# Mutating a helical minibinder against a NodB homology domain

An arginine projects from a helix of the target, a NodB homology domain-containing protein from Bacteria candidate phyla, and meets both hydrophobic and acidic side chains of a 74-residue minibinder. All structures and effects on binding described here were computed by modelling the interface, and none was measured.

Target sequence: MTPPPAATAPPPRWPRDARAACAFTFDLDAETLWMARGITEPVTLSQGRFGPVEALPRILEILRGADIRSSFFIPAWVASHYPDAVRAIAAAGHEVGCHGDEHERVSELPPDREEAILLKSLEVLTPLAGKRPVGYRAPAWQFSPNTLGLIARHGFDYSSNMMDRLVPYLHPPIEGRSLVEIPVSWVLDDAPFFMFTGQRSVQAPGPVLQGWLTEFDGISEVHGVTNFTFHPQIIGRPSRLACLRELVDHVRHTPRIWVAPLAEISTHWRQIAGG

Starting binder sequence: GMTPYEIIMEMLQIILDMFDILDQQQDEVEAALAENPDDEELKAKLEALIQMKKALKEIGKALSKMAEELAKQQ

This is the structural model for those sequences.
């Protein structure tokens, strides 16, 4: 399934003579991150409520001010409990993608349960978003043996889960369909640096921002796709939101960067990989 | 002196920390299984990790209910 190393391939032909692409993406987990671990205690869960209630409007304003369209991966539970948040995301022109139901790790599910969750996601999200999701990001970024087959069969265009490349690639055909992969990386995520745990200290925003800027510049030099993956309840705290503002500004003032939602990147990659 | 409520909230944090450890171990086992899908020892270890996480989830639910009840008594 692994294509040849991209280091020897010609640079991709990105739109409008861009040398690299960048996506700002958000996993709107809300309470589901804690619920998946059995936590129903309200004070602890309130950390998640911050995402759709307080953080999201501020994130949407930053994106609007920078003329950026983004991708939001939304658990079905979140869509059901915060339907106005999903409607606001879609009304602002952002992509809505699937992110399971209650943040269940799909590798732990029987195949019929995994499919039921995927179908529930499509059923709940489609009317709220005004269009059917075509993008999938698994909770915790882990697949089951059935995941690629299920999303291919149900009409998805892309997966954003693997961590193995700096550029998109096509998965081998499954049931006659090929999915685009748009990889992720923990170094482009906010949770490893900013999420409070008993295991590690929360990091200072300045050094983290510098790390993201350096990674973005490095990926851009090799003509890749920088796929930032944020969580509104984390990136949306005031000091972290300031980092997002600076990051967005840096990317927008970097020449020849195509900033787009993952669905558009997927469509483009499919065209150039097929042609 | 910690109050009973404070003790339960600390136990909830311990549950979350244990999930982080088990999830990391599970990531490693799943990566190894991707390379060796028929390895019976890896399959057994994966199942044990999943069962441990199911037990922790039930404990987390029980502790959550205890914390809510203690908070009502304050």

The binder's first helix ran past this arginine, target Arg37, and another, target Arg105. Its second helix followed the target loop from Gly38 to Glu41. All mutations were in the binder, and each variant was made from and compared with the best design so far, initially the starting sequence.

1. D23E+S64T changed a residue in each helix. Asp23 had formed salt bridges with target Arg37 and Arg105, and Ser64 had hydrogen-bonded to the backbone of target Thr40 and Glu41. Predicted binding was reduced, and the variant was dropped. Glu23 lost the Arg37 bridge and approached the like charge of target Glu108. Thr64 lost the hydrogen bonds, perhaps because of its branched shape. Binder Lys61 also left target Gly38, although binder Lys57 gained a hydrogen bond to the backbone of target Ala36.

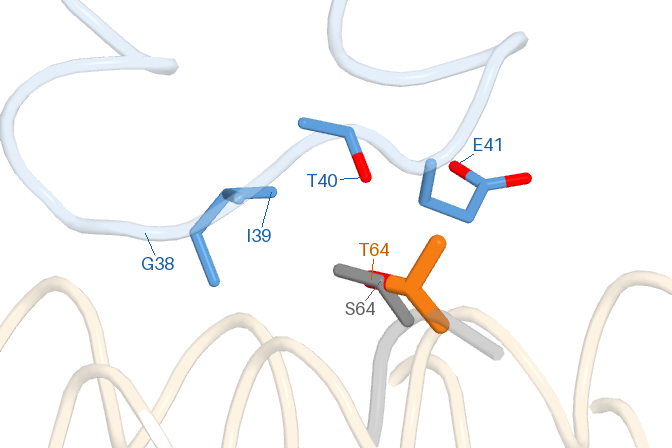
S64T beside target Gly38 to Glu41, with the old side chain gray, the new one orange and target residues blue. Throughout, dashed lines are the polar contacts of just the one model drawn; the text goes by what most predictions agree on, which may be fewer bonds.

2. D23E+E68L again lengthened the aspartate that bridged the target arginines, and replaced Glu68, which rested against target Pro42. The pair was predicted to be tolerated, but brought no gain and was not kept. Glu23 behaved as before, and Leu68 still touched Pro42. The comparison suggested that S64T had caused the loss in variant 1, unless Leu68 was compensating here.

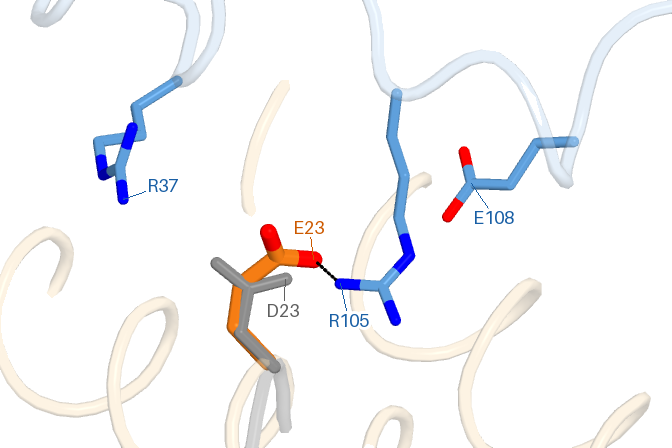
D23E with target Arg37, Arg105 and Glu108.

3. In D27N+K61R+E68K, Asp27 had paired with target Arg105 and hydrogen-bonded to target Gln142, Lys61 had shared a backbone hydrogen bond with target Gly38, and Glu68 had touched target Pro42. Predicted binding was essentially unchanged, so the starting design stayed. Asn27 hydrogen-bonded to Arg105 but lost Gln142, while Arg61 and Lys68 preserved the old contacts. A bond between backbones probably survives such a conservative exchange of side chains.

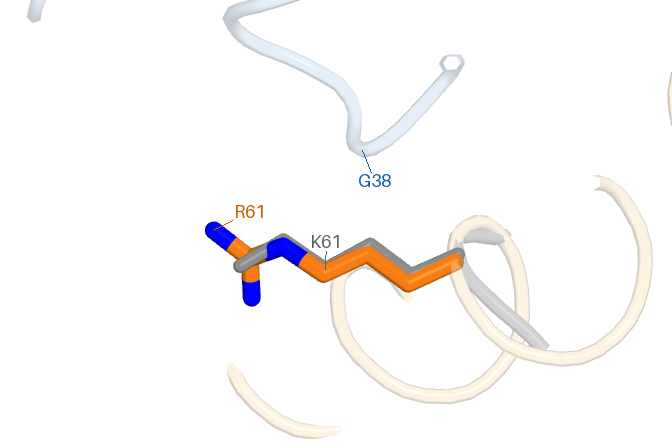
K61R next to target Gly38.

4. D17Y+I50N+K53N replaced Asp17, which hydrogen-bonded to the backbone of target Gly198, along with Ile50 and Lys53, which met target Glu108 through packing and a salt bridge, respectively. The modelled interface deteriorated sharply, and the variant was discarded. No reliable pose emerged from which to read contacts. A bulky ring beside the Gly198 loop and the loss of Glu108's partners were both plausible causes.

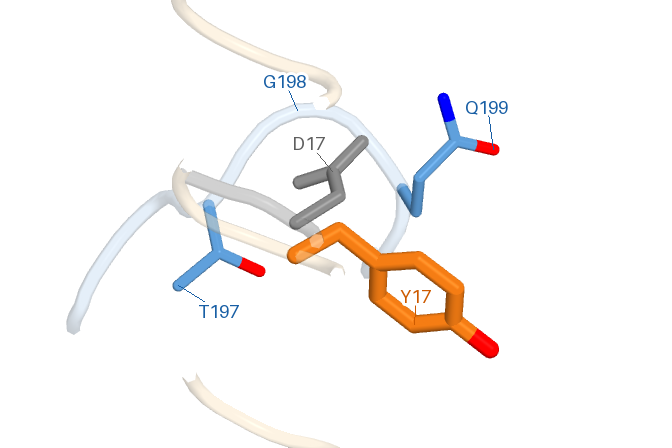
D17Y beside target Thr197, Gly198 and Gln199.

5. D20T+K61T+S64I altered Asp20, a salt-bridge partner of target Arg37, and the second-helix residues that hydrogen-bonded to the target's Gly38 loop. This set was predicted to be severely damaging and was not retained. The binder could not be placed with confidence. Threonine lacks the charge of Asp20 and isoleucine the hydroxyl of Ser64, so either loss may have mattered, as may the change at position 61.

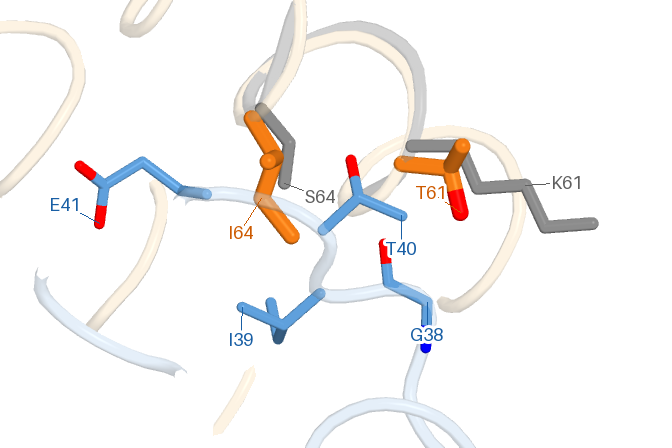
S64I and K61T, laid onto the earlier design's pose, with target Gly38 to Glu41.

6. L16M+K57W changed Leu16, nestled among target Trp34, Arg37 and Ile39, and Lys57, which lay along target Ala36 to Gly38. The variant was expected to be a much weaker binder and was set aside. Its pose was uncertain. Flexible methionine may have fitted the hydrophobic patch less well, or tryptophan may have been too large to lie against the target backbone.

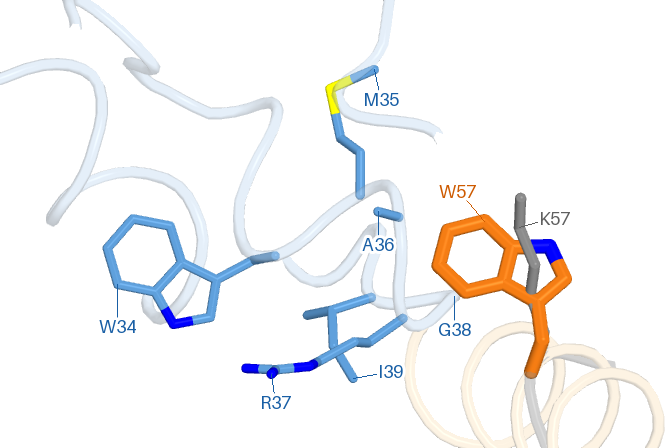
K57W, superimposed on the earlier design's pose, with target Trp34 to Ile39.

7. L16D+S64N exchanged the same leucine, beside target Trp34 and Ile39, and the serine that bonded to the target loop's backbone. Predicted binding was greatly reduced, and neither mutation was kept. There was no dependable model of the complex. Burying a carboxylate among nonpolar groups is costly, which made Asp16 a likely cause, although asparagine might also have been too large for position 64.

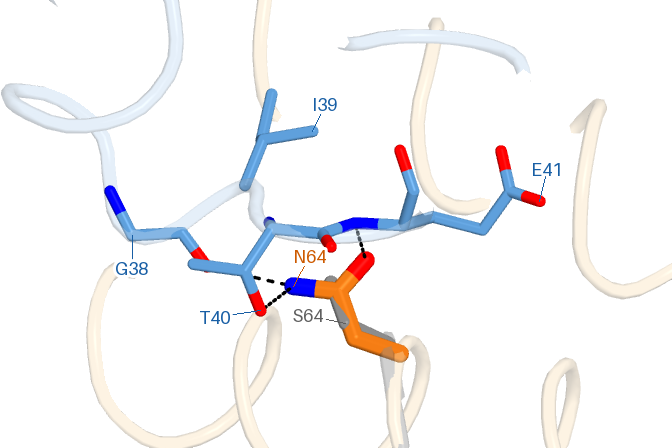
S64N alongside target Gly38 to Glu41.

8. In L12K+F19D+E68I, the original residues had packed against target Glu41, Arg37 and Pro42, respectively. The modelled interface deteriorated greatly, leaving the starting design in place. The new contacts could not be established. Because position 68 had accepted leucine and lysine, suspicion fell on the first helix, where charges had replaced hydrophobic packing surfaces, even though each charge was opposite to that of its target neighbour.

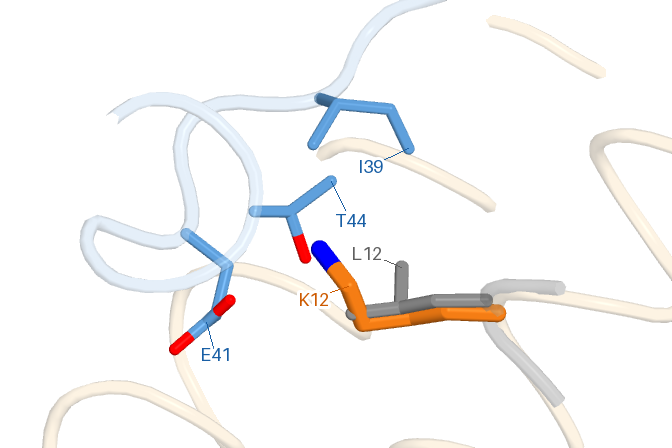
L12K, laid onto the earlier design's pose, with target Ile39, Glu41 and Thr44.

9. F19Y+Q26N+E68D added a hydroxyl to the ring lying on target Arg37 and shortened two side chains. Gln26 had touched target Arg105 and hydrogen-bonded to target Glu108, while Glu68 had touched target Pro42. The combination was predicted to be highly damaging and was rejected. No trustworthy pose was available to explain why. Asn26 may have fallen short of its partners, and both asparagine and aspartate favor helices less than their longer counterparts.

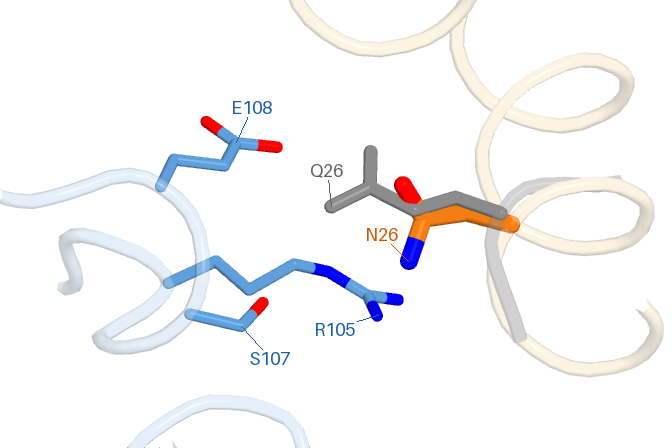
Q26N with target Arg105, Ser107 and Glu108.

10. F19E+K57S changed residues that packed against target Arg37 from different helices, Lys57 also touching target Ala36 and Gly38. A far weaker binder was expected, and the starting design remained the best so far. The variant's position on the target was unresolved. Removing both the aromatic ring and lysine's long aliphatic stem may have stripped away the packing around Arg37.

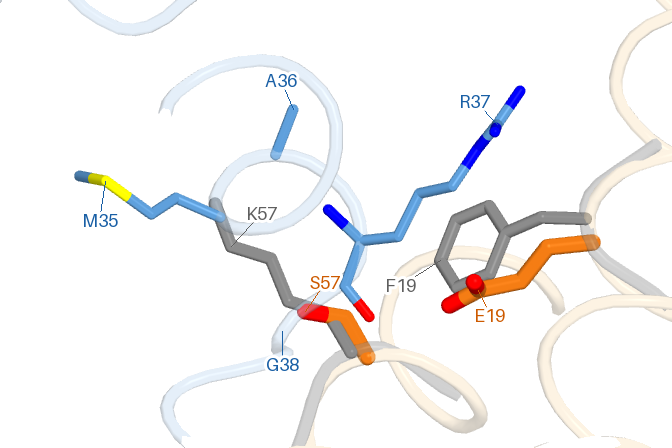
K57S and F19E, placed on the earlier design's pose, with target Met35 to Gly38.

11. G60A+M66L lay in the second helix, where Gly60 only grazed target Gly38 and Met66 had no consistent contact with the target. The modelled interface improved, and both mutations were carried forward. Ala60 packed against Gly38, while Leu66 still made no regular contact. The added methyl group probably filled a small gap and may have steadied the helix, but a contribution from Leu66 within the binder could not be excluded.

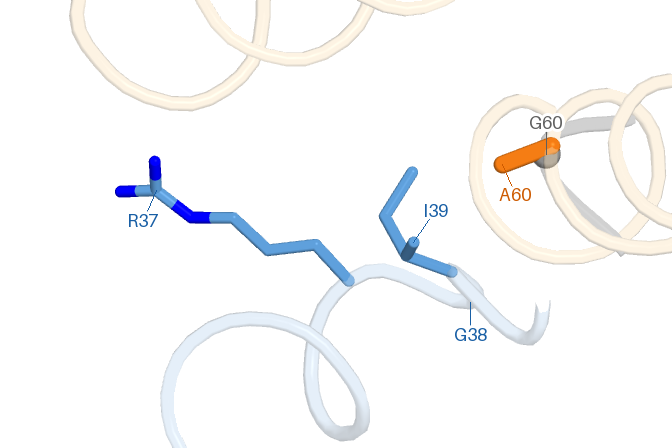
G60A beside target Arg37, Gly38 and Ile39.

12. E30P+K65E replaced Glu30, which formed a salt bridge with target Arg105 and a hydrogen bond with target Ser107, and Lys65, which brushed target Thr40. Predicted binding was reduced, so the pair was dropped. Pro30 merely skimmed target Gln142, Glu65 stayed peripheral, and packing against Arg105 shifted from binder Gln26 to Asp23. The lost polar contacts, perhaps with distortion of the helix by proline, were the likeliest explanation.

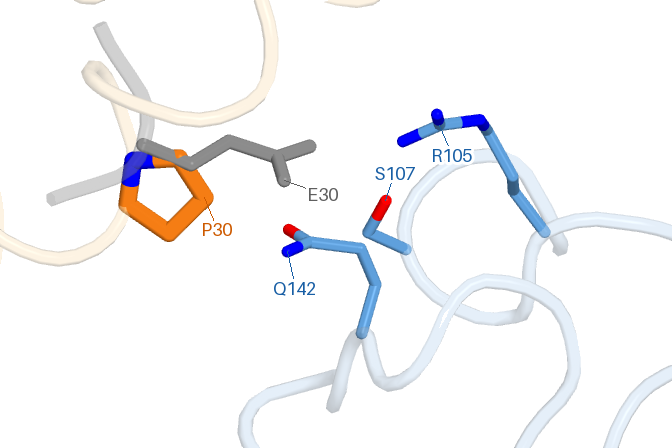
E30P with target Arg105, Ser107 and Gln142.

13. M9R+A60G changed Met9, which lay against target Glu41, and removed the methyl group touching target Gly38. The variant was expected to be a weaker binder and was not adopted. Arg9 gained a salt bridge with Glu41 and packing against target Val43, and binder Tyr5 hydrogen-bonded to Glu41, but Gly60 scarcely reached the loop. Losing alanine may have outweighed these gains, since exposed salt bridges often contribute little.

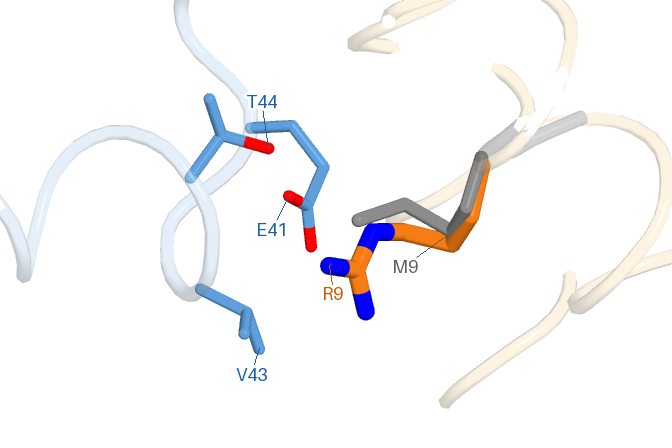
M9R with target Glu41, Val43 and Thr44.

14. In L12I+E58K+E68K, Leu12 had been packing against target Ile39 and Glu41, Glu58 had no persistent target contact, and Glu68 had touched target Pro42. The set was predicted to be advantageous and became part of the best design so far. Ile12 retained only Glu41, Lys58 found no steady partner, and Lys68 still touched Pro42, so the contacts did not explain the gain. A more positive binder might suit the surroundings of Glu41, although variant 3 had included E68K without benefit.

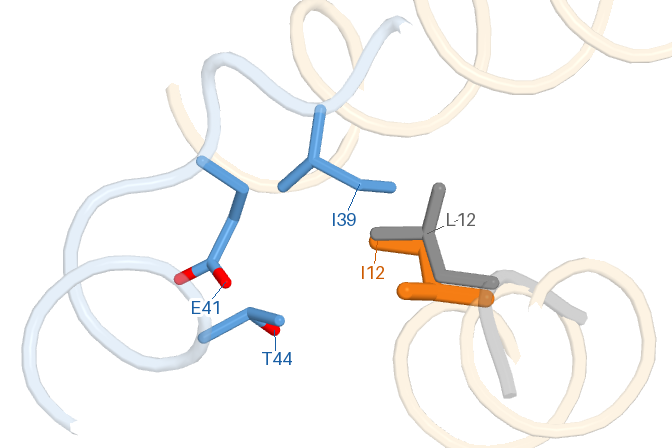
L12I with target Ile39, Glu41 and Thr44.

15. M9Q+A60G+K68E replaced the methionine on target Glu41 and restored the original residues facing target Gly38 and Pro42. The modelled interface deteriorated markedly, and the variant was discarded. Gln9 hydrogen-bonded to Glu41, Gly60 made only glancing contacts, and Glu68 stayed on Pro42. Target Ile39 exchanged binder Leu16 for Ile12, while binder Tyr5 and Ala67 gained contacts with Glu41. The result again fitted a preference for Ala60, without isolating it.

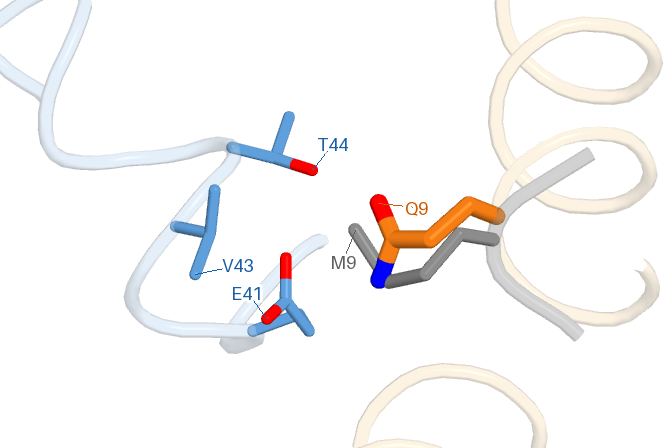
M9Q with target Glu41, Val43 and Thr44.

The best design overall was variant 14, carrying L12I+E58K+G60A+M66L+E68K. Its interface was modelled with confidence, and its predicted binding was greatly improved over the start.

Final binder sequence: GMTPYEIIMEMIQIILDMFDILDQQQDEVEAALAENPDDEELKAKLEALIQMKKALKKIAKALSKLAKELAKQQ

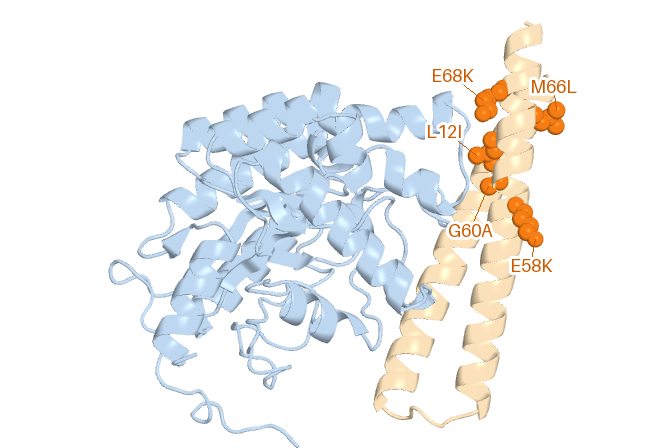
The final complex, with the target pale blue, the binder pale orange and side chains that differ from the start as orange spheres.

Against this target, the predictions favored a first helix that combined packing with complementary charge. Leu16 covered target Trp34 and Ile39, Phe19 lay on target Arg37, and Met9 and Ile12 offered nonpolar surfaces to target Glu41. Acids at binder positions 20, 23, 27 and 30 met the target arginines, with Glu23 and Asn27 tolerated in the combinations of variants 2 and 3. Gln26, with Ile50 and Lys53 of the second helix, engaged target Glu108, while Asp17 lay against target Gly198.

Along the target's Gly38 loop, the predictions favored small side chains, alanine at binder position 60 and serine at 64, together with a backbone hydrogen bond from position 61. Position 68 accepted varied side chains, and the best design had lysine there and at 58. The changes to avoid, all inferred from combined mutations, were charges at 12, 16 or 19, tryptophan or serine at 57, proline at 30, glycine at 60 and larger residues at 64.